# Nanobody recognition of a Bradyrhizobium DUF6894 protein

The target is a DUF6894 domain-containing protein from Bradyrhizobium.

Target sequence: MPLYHFDIHHDGGVVIDDDGIDVVDVGAAETLALETLGQAILDDARNRRTGLTKIEVRDDEGRVVASACATVSLERLLLSED

Starting nanobody, numbered sequentially along the chain: EVQLVESGGGLVQPGGSLRLSCAASGRMDSVVMMAWYRQAPGKGRELVAGIYALGSTIYADSVKGRFTISRDNAKNTLYLQMNSLRPEDTAVYYCAAKVLLTDEDDPDKRYYGYYWGQGTLVTVSS

Every structure and binding effect described here is a computational prediction, not a measurement.

## The binding loops and the target helix

The first candidate changes binder threonine 102 to arginine, in CDR3, and predicted affinity is maintained relative to the starting design. A hydrogen bond to target Asp43 becomes a salt bridge, but the new charge lies near target Arg49, which may cancel the benefit. Thr102 stays.

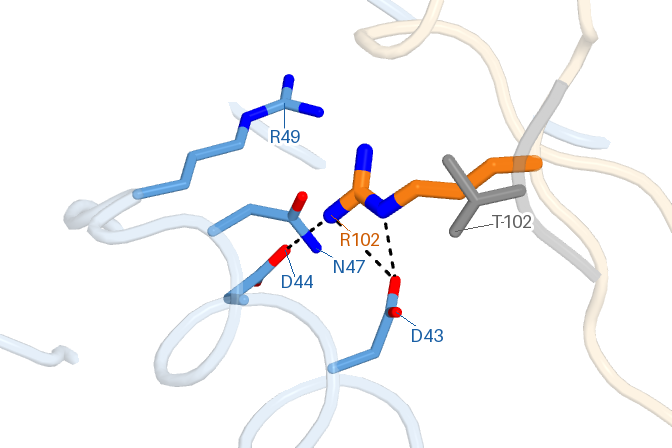
Threonine 102 to arginine, with the old side chain gray, the new one orange, and target Asp43, Asp44, Asn47 and Arg49 blue. Each close-up shows one of several predicted models, with close polar atoms joined by dashes; the description keeps to bonds found in a majority of the models.

Carrying valine 31 to aspartate in CDR1, the binder is expected to bind like the current lead, still the starting design. Valine only grazes target Gln39. The aspartate's backbone hydrogen-bonds to it, but binder Asp29 loses its equivalent bond, suggesting an even trade. Val31 remains.

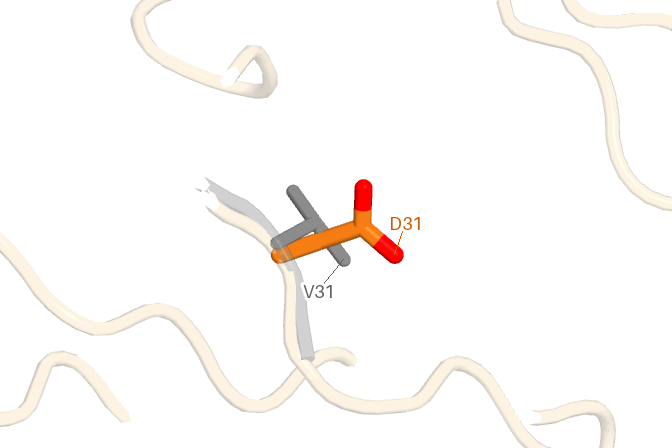
Valine 31 to aspartate, with no target residue near enough to be drawn.

The predicted outcome for leucine 54 to lysine in CDR2 with arginine 110 to tryptophan in CDR3 is a large loss against the current lead. Leu54 normally rests on target Glu35, and Arg110 pairs with target Asp44. The candidate cannot be placed reliably on the target, so contacts cannot apportion the loss. Neither mutation is kept.

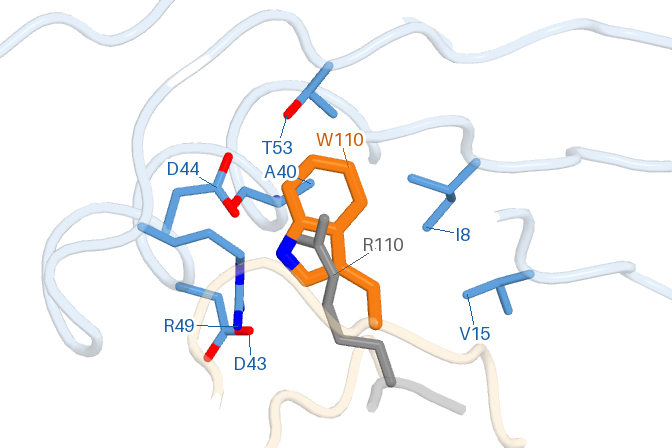
Arginine 110 to tryptophan, laid onto the earlier design's pose, near target Ala40, Asp43, Asp44 and Arg49.

## CDR3, CDR1 and the target's aspartates

Following tyrosine 114 to arginine in CDR3, predicted affinity increases over the current lead. Tyrosine lies along target Asp17, Asp19 and Gly20, making two hydrogen bonds, whereas arginine forms a salt bridge with Asp19. A positive charge plausibly suits this acidic loop, even though binder Val32 and Tyr52 lose contacts. Arg114 is carried forward.

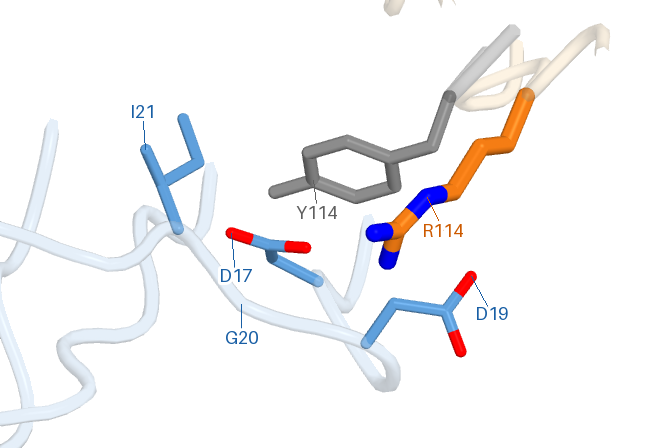
Tyrosine 114 to arginine beside target Asp17, Asp19, Gly20 and Ile21.

With arginine 110 to tyrosine, the binder is predicted to bind worse than the current lead. Arginine here bridges both Asp43 and Asp44 on the target helix. Tyrosine packs against target His10, Ala40 and Asp43 and makes hydrogen bonds, but these apparently cannot replace the charge pairing. Arg110 stays.

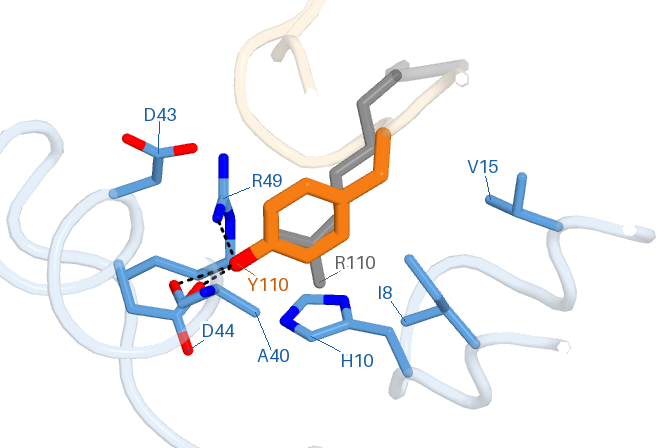
Arginine 110 to tyrosine among target His10, Ala40, Asp43, Asp44 and Arg49.

For serine 30 to isoleucine in CDR1 with aspartate 108 to tyrosine in CDR3, the computed outcome is a gain over the current lead. Neither old residue is firmly engaged in that lead. Ile30 now lies against target Gln39, Ala40 and Asp43, and Tyr108 against target Arg49. Both larger side chains probably bury more surface, though their contributions cannot be separated. Both are kept.

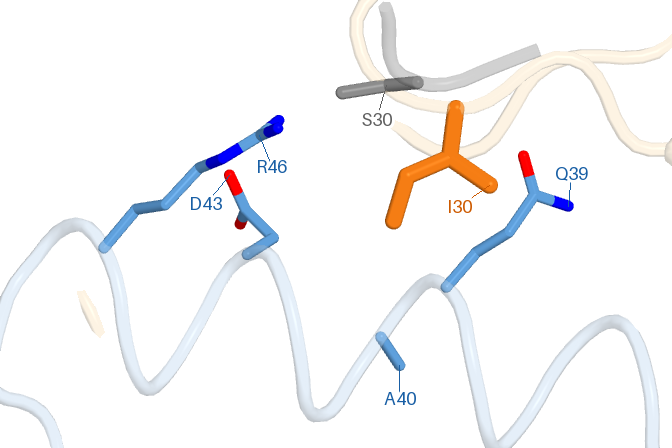
Serine 30 to isoleucine beside target Gln39, Ala40, Asp43 and Arg46.

## CDR2 and the surface from target Asp22 to Gln39

After isoleucine 58 to glutamine in CDR2, predicted affinity rises greatly over the current lead. Isoleucine simply rests against target Asp22 and Val24. Glutamine hydrogen-bonds to the backbone of both while packing against target Val23 and Val24, and binder Tyr37 gains contact with Asp22. An amide seems well matched to this loop's available backbone groups. Gln58 joins the lead.

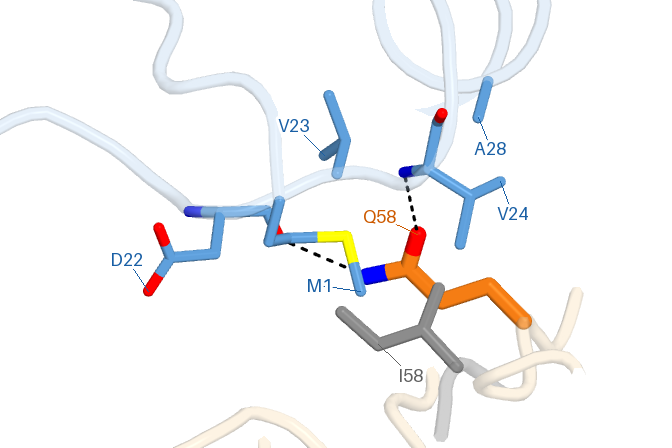
Isoleucine 58 to glutamine beside target Asp22, Val23 and Val24.

Carrying glycine 55 to arginine and arginine 110 to tryptophan, the binder is expected to bind far worse than the current lead. The Gly55 backbone bond to target Glu35 disappears, and Arg55 finds no lasting partner. Trp110 packs against target Ile8, His10, Ala40 and Asp44 but forfeits the salt bridges. Either change could be responsible, and both are dropped.

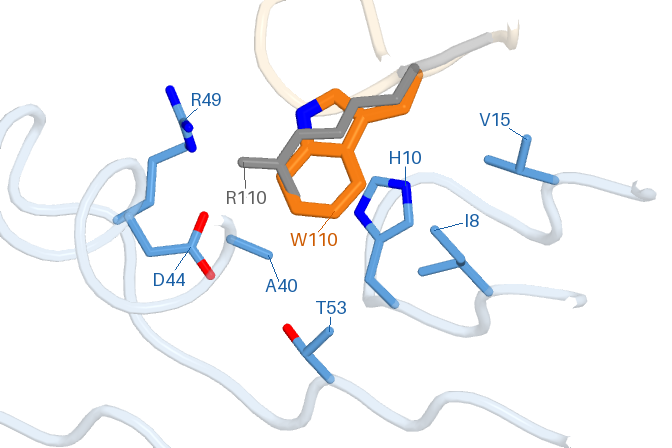
Arginine 110 to tryptophan among target Ile8, His10, Ala40 and Asp44.

The modelled outcome for serine 56 to arginine is a large loss against the current lead. Serine's hydrogen bond to target Glu35 becomes a salt bridge, with added packing on target Thr31. However, binder Met33, Tyr37 and Tyr52 lose contacts, suggesting that the long side chain disturbs the surrounding fit. Ser56 stays.

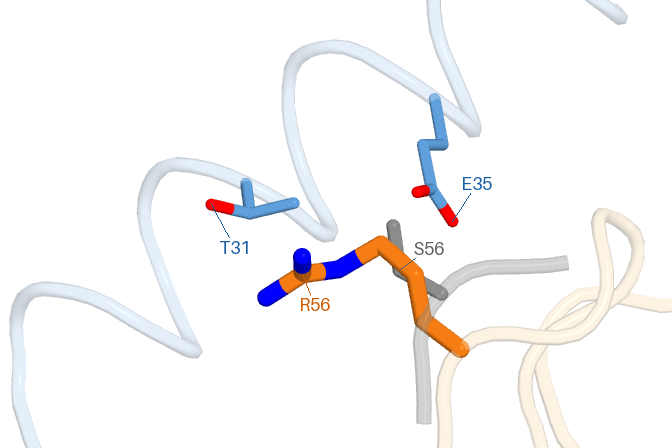
Serine 56 to arginine beside target Thr31 and Glu35.

Following leucine 54 to asparagine, predicted affinity falls far below that of the current lead. Leucine covers target Glu35 and Gln39 while its backbone hydrogen-bonds to Glu35. Asparagine keeps only the Glu35 packing, which may leave CDR2 less securely seated. Leu54 is retained.

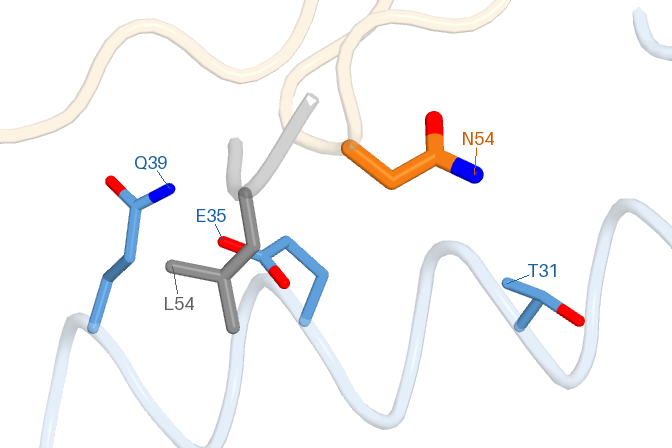
Leucine 54 to asparagine beside target Thr31, Glu35 and Gln39.

With alanine 53 to lysine and arginine 114 to tyrosine, the binder is predicted to bind far worse than the current lead. Ala53 fits against target Glu35 and Gln39. Lys53 hydrogen-bonds to them instead, and binder Ile30 loses its helix contacts. Tyr114 touches target Ile21 in place of Asp19. Tyrosine has already ranked below arginine here, so the lysine's share is uncertain. Neither is kept.

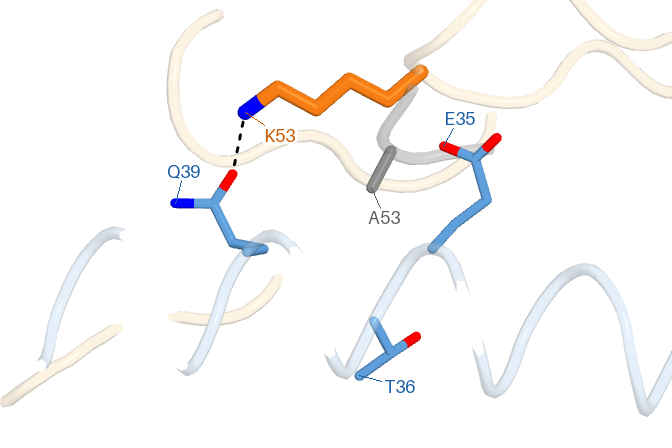
Alanine 53 to lysine beside target Glu35, Thr36 and Gln39.

For methionine 33 to threonine in CDR1 with leucine 54 to glycine, the computed outcome against the current lead is a wash. Thr33 keeps contact with target Ile21 but not Leu32. Gly54 gives up leucine's packing yet preserves the backbone bond to target Glu35, which may matter more than the side chain. The lead is unchanged.

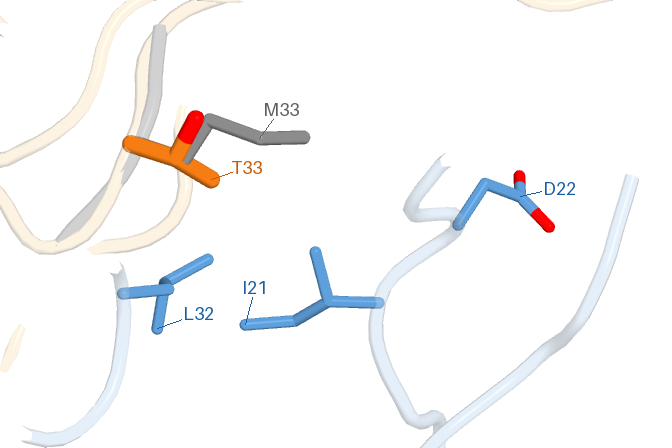
Methionine 33 to threonine beside target Ile21, Asp22 and Leu32.

After alanine 53 to arginine and glutamine 58 to tyrosine, predicted affinity drops sharply from the current lead. Arg53 hydrogen-bonds to target Gln39 but approaches the like charge of target Arg46, and binder Ile30 again loses its packing. Tyr58 merely brushes the target loop, without glutamine's bonds to its backbone. Both changes plausibly cost something, and neither is kept.

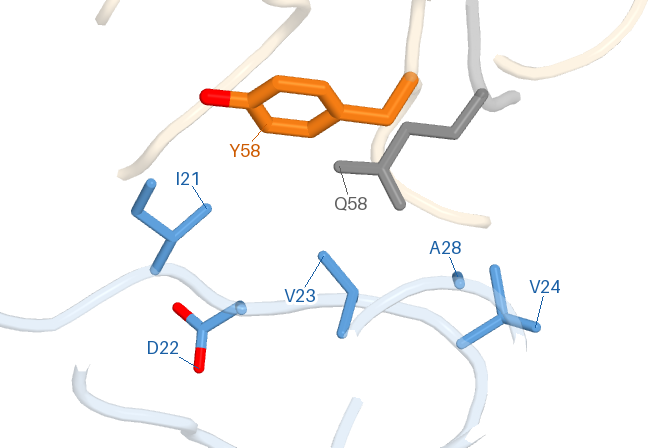
Glutamine 58 to tyrosine beside target Ile21, Asp22, Val23 and Val24.

Carrying serine 56 to lysine, the binder is expected to bind worse than the current lead. Lysine loses the hydrogen bond to target Glu35 and scarcely reaches target Thr31. As with arginine, a long cation seems to fit less well than a short hydroxyl, despite the nearby acid. Ser56 remains.

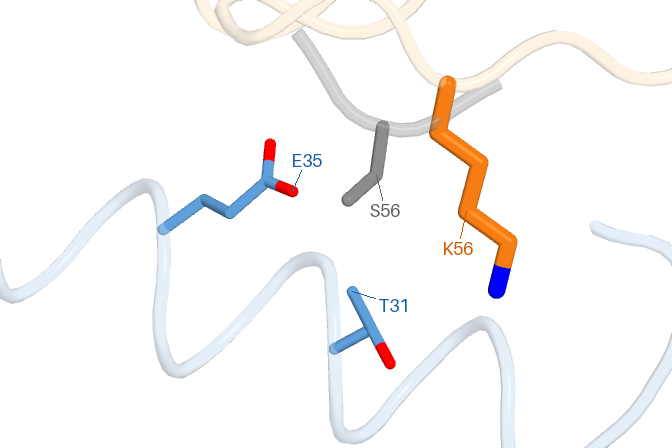
Serine 56 to lysine beside target Thr31 and Glu35.

The predicted outcome for leucine 54 to serine is a large loss against the current lead. Serine hydrogen-bonds to target Glu35, but the backbone bonds from binder residues 54 and 55 vanish, along with leucine's packing. Since glycine is tolerated alongside Thr33, polar side chains may do harm here by disrupting the backbone's hold on Glu35. Leu54 stays.

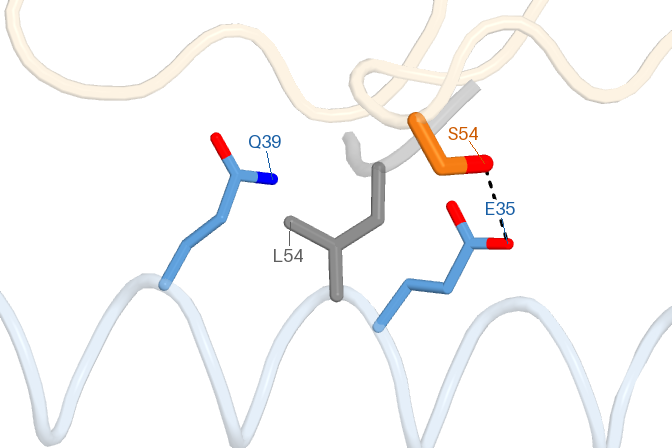
Leucine 54 to serine beside target Glu35 and Gln39.

Following tyrosine 52 to tryptophan, predicted affinity holds at the level of the current lead. Both rings lie against target Thr31 and Leu32. Tryptophan trades contact with target Glu35 for Ile21, Val23 and a bond to the Ala28 backbone, while binder Met33, Ala53 and Lys98 lose contacts. The changes appear to balance, and Tyr52 stays.

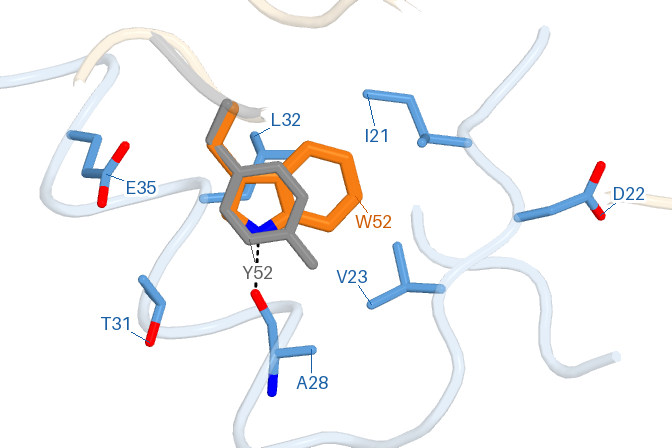
Tyrosine 52 to tryptophan among target Ile21, Val23, Ala28, Thr31, Leu32 and Glu35.

## The interface as a whole

The best design in the series carries serine 30 to isoleucine, isoleucine 58 to glutamine, aspartate 108 to tyrosine and tyrosine 114 to arginine. It is predicted to bind far better than the starting nanobody, with a confidently modelled interface.

Final sequence: EVQLVESGGGLVQPGGSLRLSCAASGRMDIVVMMAWYRQAPGKGRELVAGIYALGSTQYADSVKGRFTISRDNAKNTLYLQMNSLRPEDTAVYYCAAKVLLTDEDDPYKRYYGRYWGQGTLVTVSS

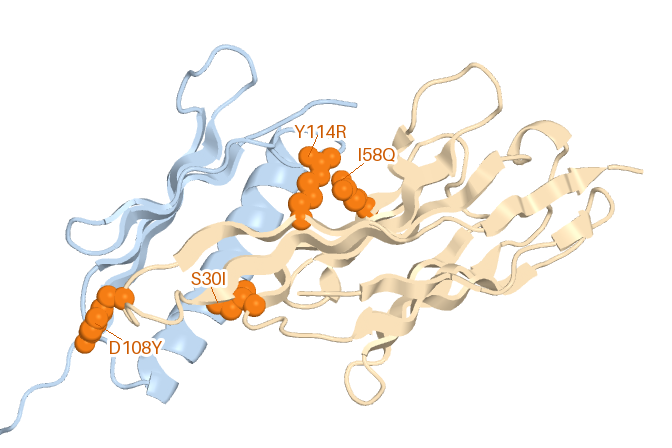
The final complex, with the target pale blue, the binder pale orange and side chains that differ from the start as orange spheres.

In CDR3, the predictions favor arginine at binder position 110, facing target Asp43 and Asp44, and at 114, beside target Asp19, although the latter shows only packing in the final model. Binder Lys98 pairs with target Asp17, and binder Leu100 and Tyr112 cover target Ile8, but these positions are untested. Isoleucine at 30 and tyrosine at 108 are favored as a pair, adding packing against the target helix and Arg49.

In CDR2, the predictions favor an amide at binder position 58 to bond with the target's loop backbone, and accept either tyrosine or tryptophan at 52. Target Glu35 is best held by the binder's compact run of Ala53, Leu54, Gly55 and Ser56, through packing, backbone bonds and a short hydroxyl. The changes to avoid are long cations in that run, polar side chains at 54 and aromatic replacements for Arg110. A nearby acid appears to reward a positive charge only where the side chain fits without displacing its neighbors.